The surface that the binder came to cover on the SH3b domain of Listeria grayi probable endopeptidase p60 was built from short strands and their connecting loops. It presented a tryptophan and a tyrosine among small polar residues, lysines and arginines.

Target sequence: KVEKSVSATWLNVRHAPDANEKILTSLKGRTVVKVESSEANGWNKISFDNGKTGYVNGKYLSDAK

Starting antibody Fv: VH: QVQLVQSGAEVKKPGSSVKVSCKASGGSFRDKYIHWVRQAPGQGLEWMGEIDPAKGDTDYNQRFKGRVTITADESTSTAYMELSSLRSEDTAVYYCARPPDDDDDSRGYIWGQGTLVTVSS VL: DIVMTQTPLSLSVTPGQPASISCRSSQSLLDPDPPIMLHWYLQKPGQSPQLLIYEASNRFSGVPDRFSGSGSGTDFTLKISRVEAEDVGVYYCMQALFLPLTFGQGTKLEIK

Structure prediction before any mutation:
């Protein structure tokens, strides 16, 4: 599992790997997440906030320090 | 409704430092990033940096080349911006700003009243 | 850094007439995620900036419905359907998608 951080100032977390899917929550810039898996379309399943999971557009994740 | 109240105007000499305060009231202090923006007389707005009050994490506009230090004190609900090695070009009104209390951080900012800092010999 | 370019920089309007202000970003602000992080502020004479429009098109609480915002990608517009005397001031667009946060140069609106 790889730690990454949110590279935009704001990023929606969705229940499925598509921008048309329900928004579960949002993350502020620099929030550190763990990448559980990557989809062929570039979306990542992440875990965050002590075990919550969801999907984000991987375009807005960058390597954590 | 959160309100941001800033410290009073200052007159400084070149080469000195200034520290401006921004006290938040009417909402949770640690939940929202605090931003600092300045405006030179007759000029536009220039973002200086931000702080996450909960973690103390900062980001700065590199245009200031390490002259800016932003801090926050949760116990007093107050953020501070310190600008060092002052030059006459730093004469400006300095604003703090943050998202409104009950909205997503994506919705823009409410602003303090501004603090005029004048740098002159 | 994302450069925000406003046009016009100055606008003189007869009361009751419409006004339109353009804001262009040097990079697209459109993405399905995050939201469109383009905001409009009005700085009335002698005051600090006040939020008018957030996320390109949403009016902030208390803002009259004669103000509207539109646009996506790189081109954004603020419209005032019928300018009133209280609308005088400098209008700024701001992008908040990537650091550093950047503003347009401002558009000064005056009553003629």
């Amino acid at each position: 599992k790889v730690e990454k951080s949110v590279s935009a100032t704001w990023l929606n977390v969705r229940h499925a790997p598509d921008a048309n899917e329900k928004i579960l929550t949002s993350l502020k810039g620099r929030t550190v997440v763990k990448v559980e898996s990557s989809e062929a379309n570039g979306w990542n399943k992440i875990s965050f906030d002590n075990g919550k999971t969801g999907y984000v557009n991987g375009k807005y994740l960058s390597d954590a320090k | 409704q959160v309100q941001l109240v800033q410290s009073g105007a200052e007159v400084k000499k070149p080469g000195s430092s200034v520290k401006v305060s921004c006290k938040a009231s009417g909402g949770s202090f640690r939940d929202k990033y605090i931003h600092w923006v300045r405006q030179a007389p007759g000029q536009g707005l220039e973002w200086m940096g931000e702080i996450d009050p909960a973690k103390g994490d900062t980001d700065y506009n590199q245009r200031f080349k390490g002259r800016v230090t932003i801090t926050a004190d949760e116990s007093t609900s107050t953020a501070y911006m310190e600008l060092s090695s002052l030059r006459s070009e730093d004469t400006a009104v300095y604003y703090c700003a943050r998202p409104p209390d009950d909205d997503d951080d994506s919705r823009g900012y409410i602003w303090g009243q501004g603090t005029l800092v004048t740098v002159s010999s | 850094d994302i450069v925000m370019t406003q046009t016009p920089l100055s606008l003189s309007v007869t009361p009751g007439q419409p006004a339109s202000i353009s804001c262009r970003s040097s990079q697209s602000l459109l993405d399905p995620d995050p939201p469109i992080m383009l905001h409009w502020y009005l700085q009335k004479p002698g005051q600090s900036p006040q939020l008018l429009i957030y996320e390109a098109s949403n009016r902030f609480s208390g803002v009259p419905d004669r103000f509207s915002g539109s646009g996506s990608g790189t081109d954004f517009t603020l419209k005032i359907s019928r300018v009133e005397a209280e609308d005088v001031g400098v209008y700024y667009c701001m992008q908040a998608l990537f650091l550093p946060l950047t503003f347009g140069q401002g558009t000064k609106l005056e009553i003629k």

No experiment stood behind the structures or binding outcomes described here; all were computed predictions. Binder residues are marked heavy or light and numbered sequentially along each chain, without an antibody numbering scheme.

## Trial 1: light 33

The starting design had no reliable modelled pose, so light p.Asp33Arg, in CDR-L1, replaced a residue with no assignable contacts. Predicted affinity was lower, and the mutation was dropped. The pose remained uncertain, leaving the cost of this charge reversal unexplained.

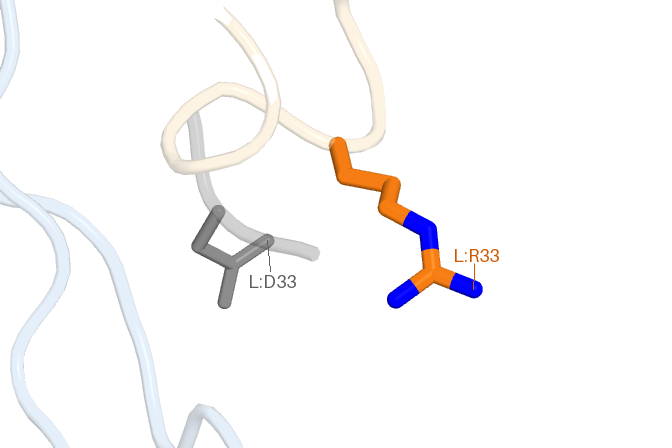
Light p.Asp33Arg, with the old binder overlaid on the new pose, the old side chain gray and the new orange; target residues, blue in close-ups, lay too far away to be drawn. Dashes in these pictures mark polar contacts in a single prediction; the discussion ignores those that don't recur across predictions.

## Trial 2: heavy 50 and 105

Heavy p.Glu50Asp shortened an acid in CDR-H2, and heavy p.Asp105Leu made a CDR-H3 position hydrophobic; neither old residue had known partners. The pair was predicted to be harmless, but brought no gain and was not kept. No dependable pose emerged.

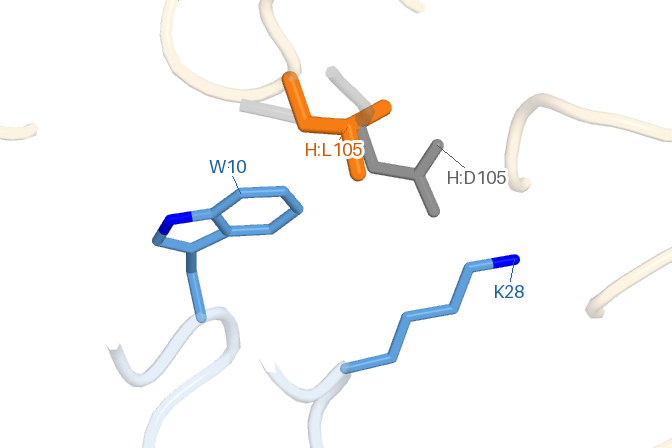
Heavy p.Asp105Leu, with target Trp10 and Lys28.

## Trial 3: light 99

Light p.Leu99His put a polar ring in place of a CDR-L3 leucine whose contacts were likewise unknown. Predicted affinity hardly moved. The binder still could not be placed reliably, and the starting design remained the best design so far.

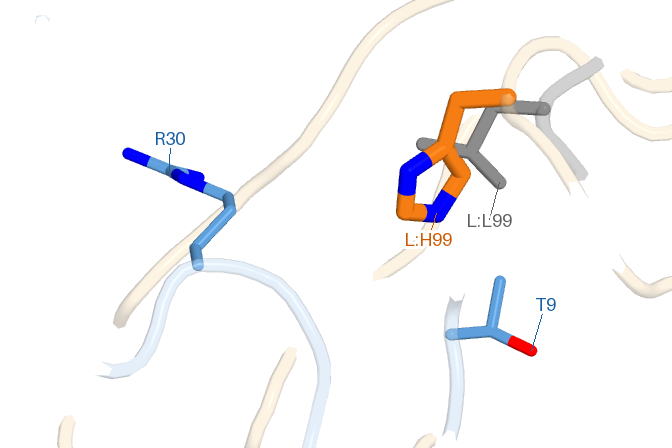
Light p.Leu99His, with target Thr9 and Arg30.

## Trial 4: heavy 33 and 57

Heavy p.Tyr33Asp added an acid to CDR-H1, while heavy p.Asp57Glu lengthened one in CDR-H2, again at positions without established contacts. Predicted affinity was higher, and both mutations were carried forward.

A credible pose appeared, in which heavy Asp33 formed a salt bridge with target Lys28 and heavy Glu57 grazed target Arg30. Charge complementarity with this basic patch probably helped settle the binder, although neither mutation was tested alone.

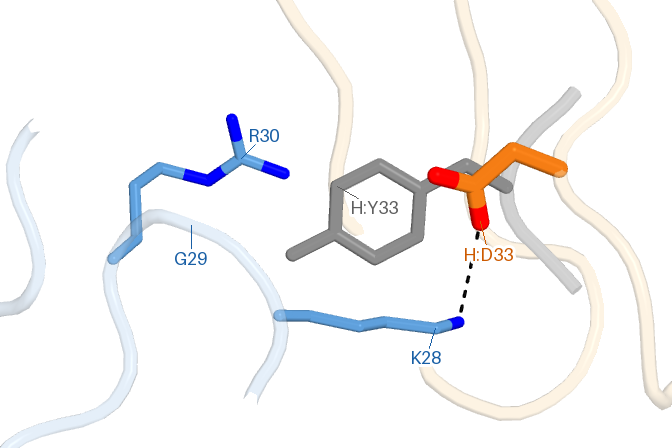
Heavy p.Tyr33Asp, with target Lys28, Gly29 and Arg30.

## Trial 5: light 34 and 97

Light p.Pro34Leu replaced a CDR-L1 proline resting against target Trp10 and Tyr60. Light p.Leu97Phe changed a CDR-L3 residue that shared a backbone hydrogen bond with target Thr9. Together they gave much higher predicted affinity and were retained.

Light Leu34 lay against target Tyr60, while light Phe97 kept the backbone bond and added hydrogen bonding to target Thr9. Elsewhere, heavy Arg107 engaged target Trp10 and Ser26, and the light Pro32 backbone bonded to target Asn12, though light Asp33 lost a salt bridge to target Arg14. Removing proline's constraint may have let CDR-L1 settle better, but this trial could not divide the credit.

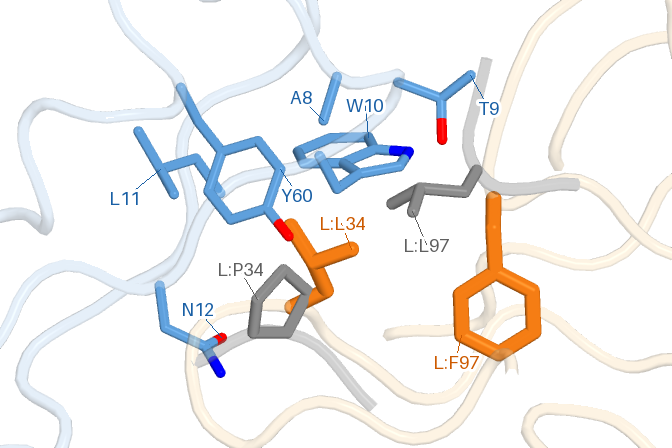
Light p.Pro34Leu and p.Leu97Phe, with target Ala8 through Asn12 and Tyr60.

## Trial 6: light 31

Light p.Asp31Ile removed a CDR-L1 aspartate that paired with target Lys59 and both touched and hydrogen-bonded to target Tyr60. It was predicted to be very harmful and was rejected. The complex no longer had a trustworthy pose. Isoleucine's side chain could supply neither charge nor hydrogen bonding, which suggested that the aspartate had been an anchor.

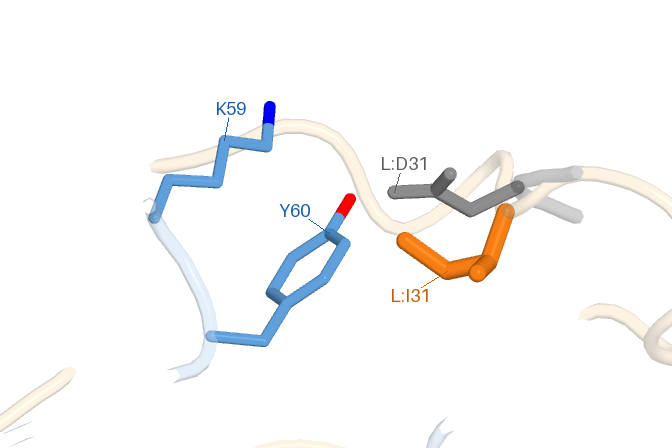
Light p.Asp31Ile, with target Lys59 and Tyr60.

## Trial 7: heavy 31 and 55

Heavy p.Asp31Asn in CDR-H1 and heavy p.Lys55His in CDR-H2 altered residues that only brushed target Lys28 and Arg30, respectively. With predicted affinity essentially unchanged, neither was kept. Heavy Asn31 still skimmed target Lys28, and heavy His55 found no lasting partner. Both positions seemed peripheral, and the contacts lost elsewhere, including that between heavy Arg107 and target Ser26, carried no evident cost.

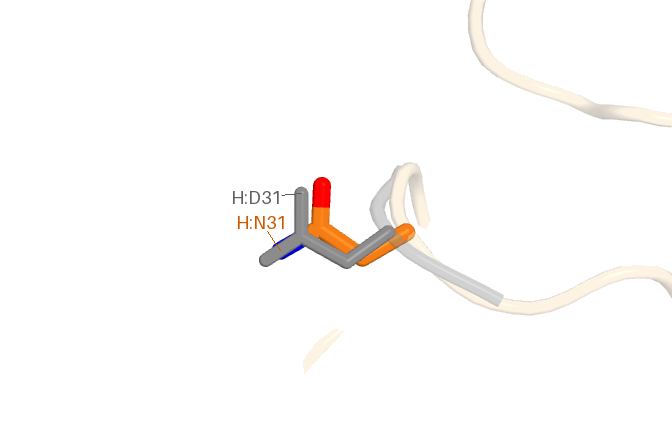
Heavy p.Asp31Asn, with no target residue near enough to be drawn.

## Trial 8: heavy 57 and light 33

Heavy p.Glu57Gln neutralized an acid that by then formed a salt bridge with target Arg30. Light p.Asp33Tyr replaced one that paired with target Lys59, hydrogen-bonded to target Asn57 and the Asn12 backbone, and touched target Tyr60. The combination was predicted to be harmless, and the best design so far stood.

Both salt bridges disappeared, but light Tyr33 preserved the backbone bond and spread across target Trp43, Asn57, Lys59 and Tyr60. Added packing may have offset the lost polar interactions.

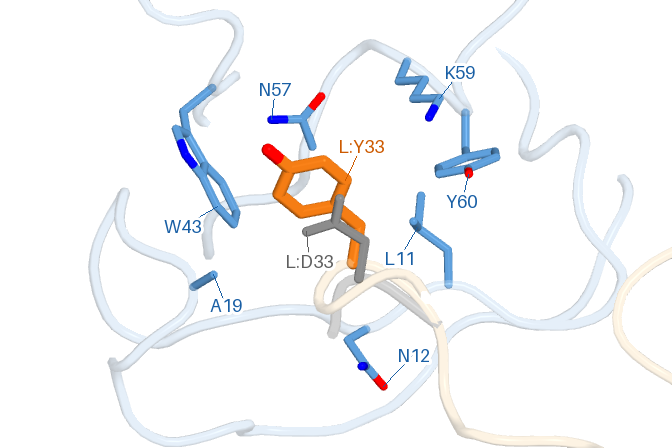
Light p.Asp33Tyr, with target residues including Asn12, Trp43, Asn57, Lys59 and Tyr60.

## Trial 9: light 31 and 32

Light p.Asp31Val removed the acid facing target Lys59 and Tyr60. Light p.Pro32Gln replaced a proline that touched target Ala19 and bonded through its backbone to target Asn12 and Arg14. Predicted affinity was far lower, and the pair was discarded.

The pose shifted, leaving light Val31 in faint contact with target Tyr60, while light Gln32 bonded to target Arg14 and Asn20. As with isoleucine, losing the carboxylate was a likely cause, though the glutamine may have contributed.

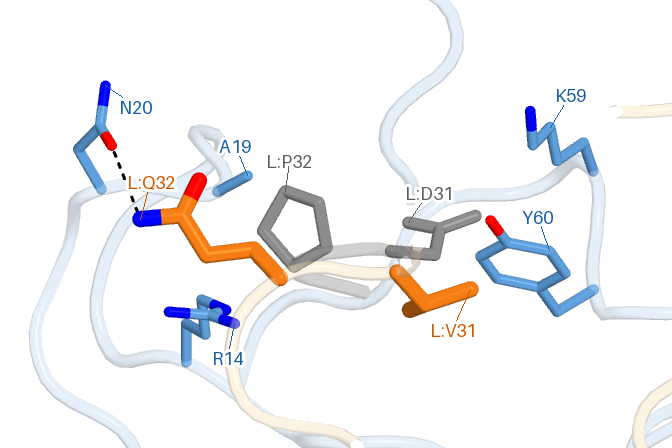
Light p.Asp31Val and p.Pro32Gln, with target Arg14, Ala19, Asn20, Lys59 and Tyr60.

## Trial 10: heavy 99

Heavy p.Pro99Glu changed a CDR-H3 residue that had no persistent target contact. The mutation was predicted to be helpful and joined the best design so far. Heavy Glu99 only just reached target Trp10, and light Leu34 gained packing against target Leu11. These contacts explained little; an effect through loop shape or charge was possible.

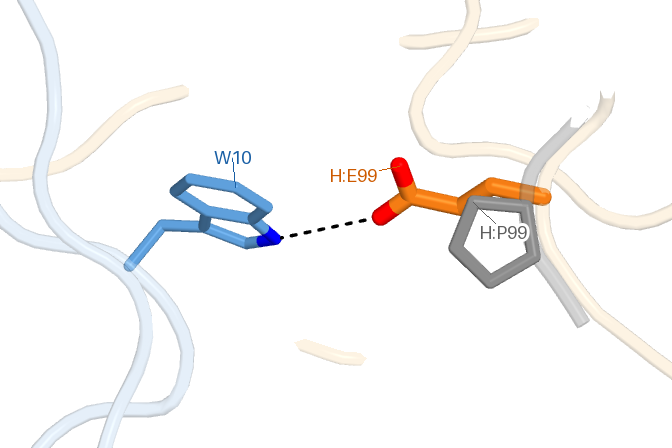
Heavy p.Pro99Glu, with target Trp10.

## Trial 11: heavy 107 and light 34

Heavy p.Arg107Leu replaced the CDR-H3 arginine that lay on target Trp10 and hydrogen-bonded to target Ser26. Light p.Leu34Met replaced the leucine against target Leu11 and Tyr60. Much lower predicted affinity ruled the pair out.

Heavy Leu107 retained only the tryptophan contact, light Met34 moved to target Ala8 and Trp10, and light Asp33 let go of target Asn57 and Lys59. Hydrophobic contact apparently could not replace the original fit, though either mutation might have been responsible.

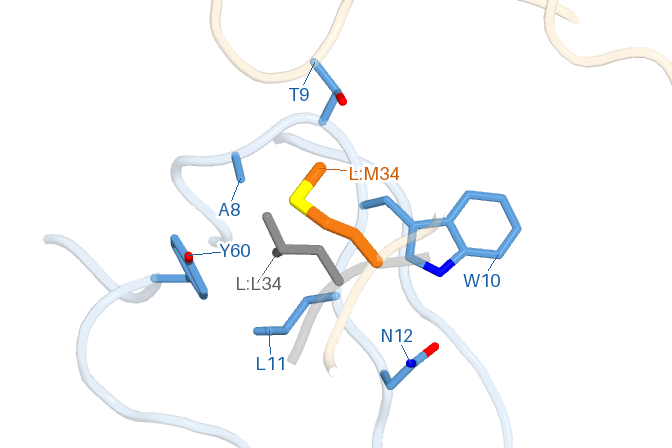
Light p.Leu34Met, with target Ala8 through Asn12 and Tyr60.

## Trial 12: heavy 107 and light 32

Heavy p.Arg107Asn shortened the partner of target Trp10 and Ser26, and light p.Pro32Asn changed the partner of target Asn12, Arg14 and Ala19. The pair was predicted to be strongly harmful and was abandoned. No reliable pose survived. Loss of arginine's reach or proline's rigidity could have been the cause, but no contacts were available to decide.

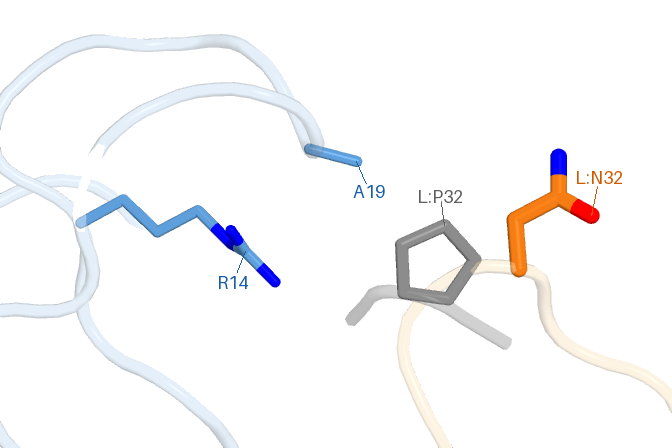
Light p.Pro32Asn, with target Arg14 and Ala19.

## Trial 13: heavy 28 and 99

Heavy p.Ser28Asn changed a CDR-H1 residue with no stable target partner, and heavy p.Glu99Leu replaced the acid at the edge of target Trp10. Predicted affinity was lower, so neither was adopted.

Heavy Asn28 remained unengaged. Heavy Leu99 packed against target Trp10, while heavy Arg107 lost both that ring and target Ser26. The leucine may have displaced a more useful neighbour, although its effect was not isolated.

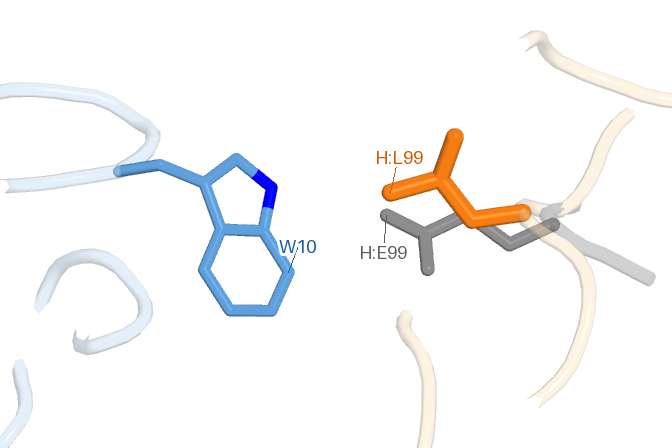
Heavy p.Glu99Leu, with target Trp10.

## Trial 14: light 37

Light p.Met37Tyr exchanged a flexible CDR-L1 side chain lying against target Trp10 for an aromatic ring. This was predicted to be very harmful, and methionine stayed. Light Tyr37 still met the tryptophan, but heavy Arg107 lost target Trp10 and Ser26, and heavy Asp33 lost a salt bridge to target Arg30. The bulkier ring probably crowded a site shared by both chains.

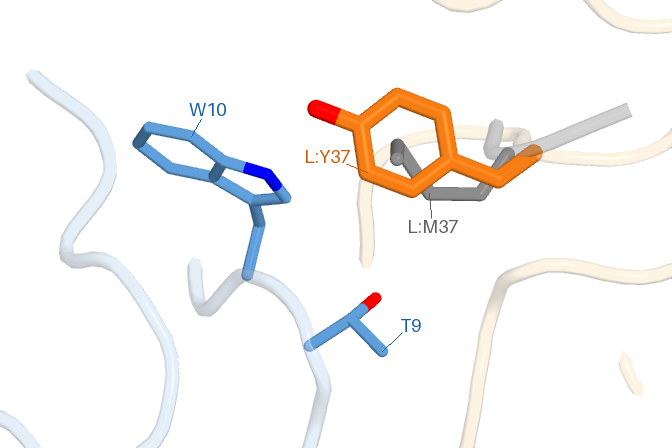
Light p.Met37Tyr, with target Thr9 and Trp10.

## Trial 15: light 34

Light p.Leu34Pro restored the original proline where leucine touched target Leu11 and Tyr60. Predicted affinity was far lower, and leucine was retained.

Light Pro34 touched target Ala8 and Tyr60, but hydrogen bonds vanished from light Asp31 to target Tyr60 and from light Pro32 to target Asn12 and Arg14. This single reversal showed that leucine mattered in this background, probably by letting its loop neighbours align with their partners.

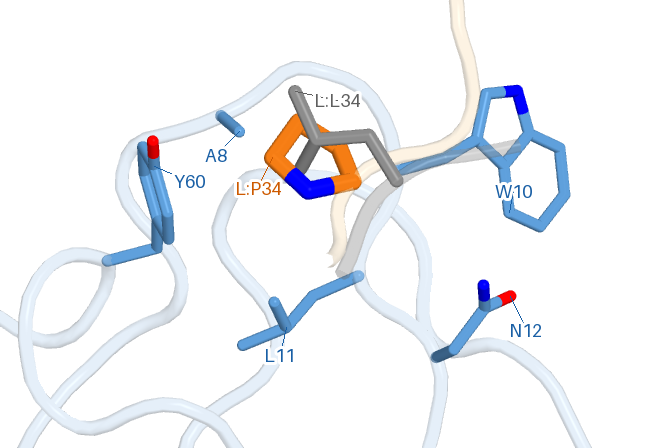
Light p.Leu34Pro, with target Ala8, Trp10, Leu11, Asn12 and Tyr60.

## The resulting design

The best design overall came from trial 10 and carried heavy p.Tyr33Asp, p.Asp57Glu and p.Pro99Glu with light p.Pro34Leu and p.Leu97Phe. Its interface was confidently modelled, and its predicted affinity was far higher than at the start.

Final sequence: VH: QVQLVQSGAEVKKPGSSVKVSCKASGGSFRDKDIHWVRQAPGQGLEWMGEIDPAKGETDYNQRFKGRVTITADESTSTAYMELSSLRSEDTAVYYCAREPDDDDDSRGYIWGQGTLVTVSS VL: DIVMTQTPLSLSVTPGQPASISCRSSQSLLDPDLPIMLHWYLQKPGQSPQLLIYEASNRFSGVPDRFSGSGSGTDFTLKISRVEAEDVGVYYCMQAFFLPLTFGQGTKLEIK

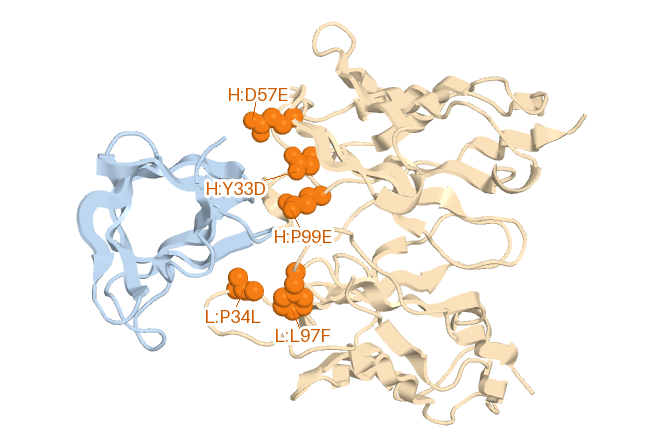
The whole final complex, with the target pale blue, the binder pale orange and side chains that differed from the start as orange spheres.

## What the predictions favored

The predictions favored acids opposite two basic regions. Heavy Asp33, Glu50, Asp52, Glu57 and Asp59 surrounded target Lys28 and Arg30, while light Asp31 engaged target Lys59 and neighbouring Tyr60. Not every acid was needed: glutamine at heavy 57 and tyrosine at light 33 were tolerated together.

CDR-L1 fared best with proline at light 32 and leucine at light 34, in a loop whose backbone bonded to target Asn12 and Arg14. The backbone of light Ala96 and Phe97 held target Thr9. Around target Trp10, the favored arrangement combined flexible light Met37, long heavy Arg107 and nearby heavy Glu99.

The changes to avoid were branched hydrophobic residues at light 31, proline at light 34 and tyrosine at light 37. On the weaker evidence of paired mutations, the predictions also disfavored leucine at heavy 99 and replacement of heavy Arg107 or light Pro32.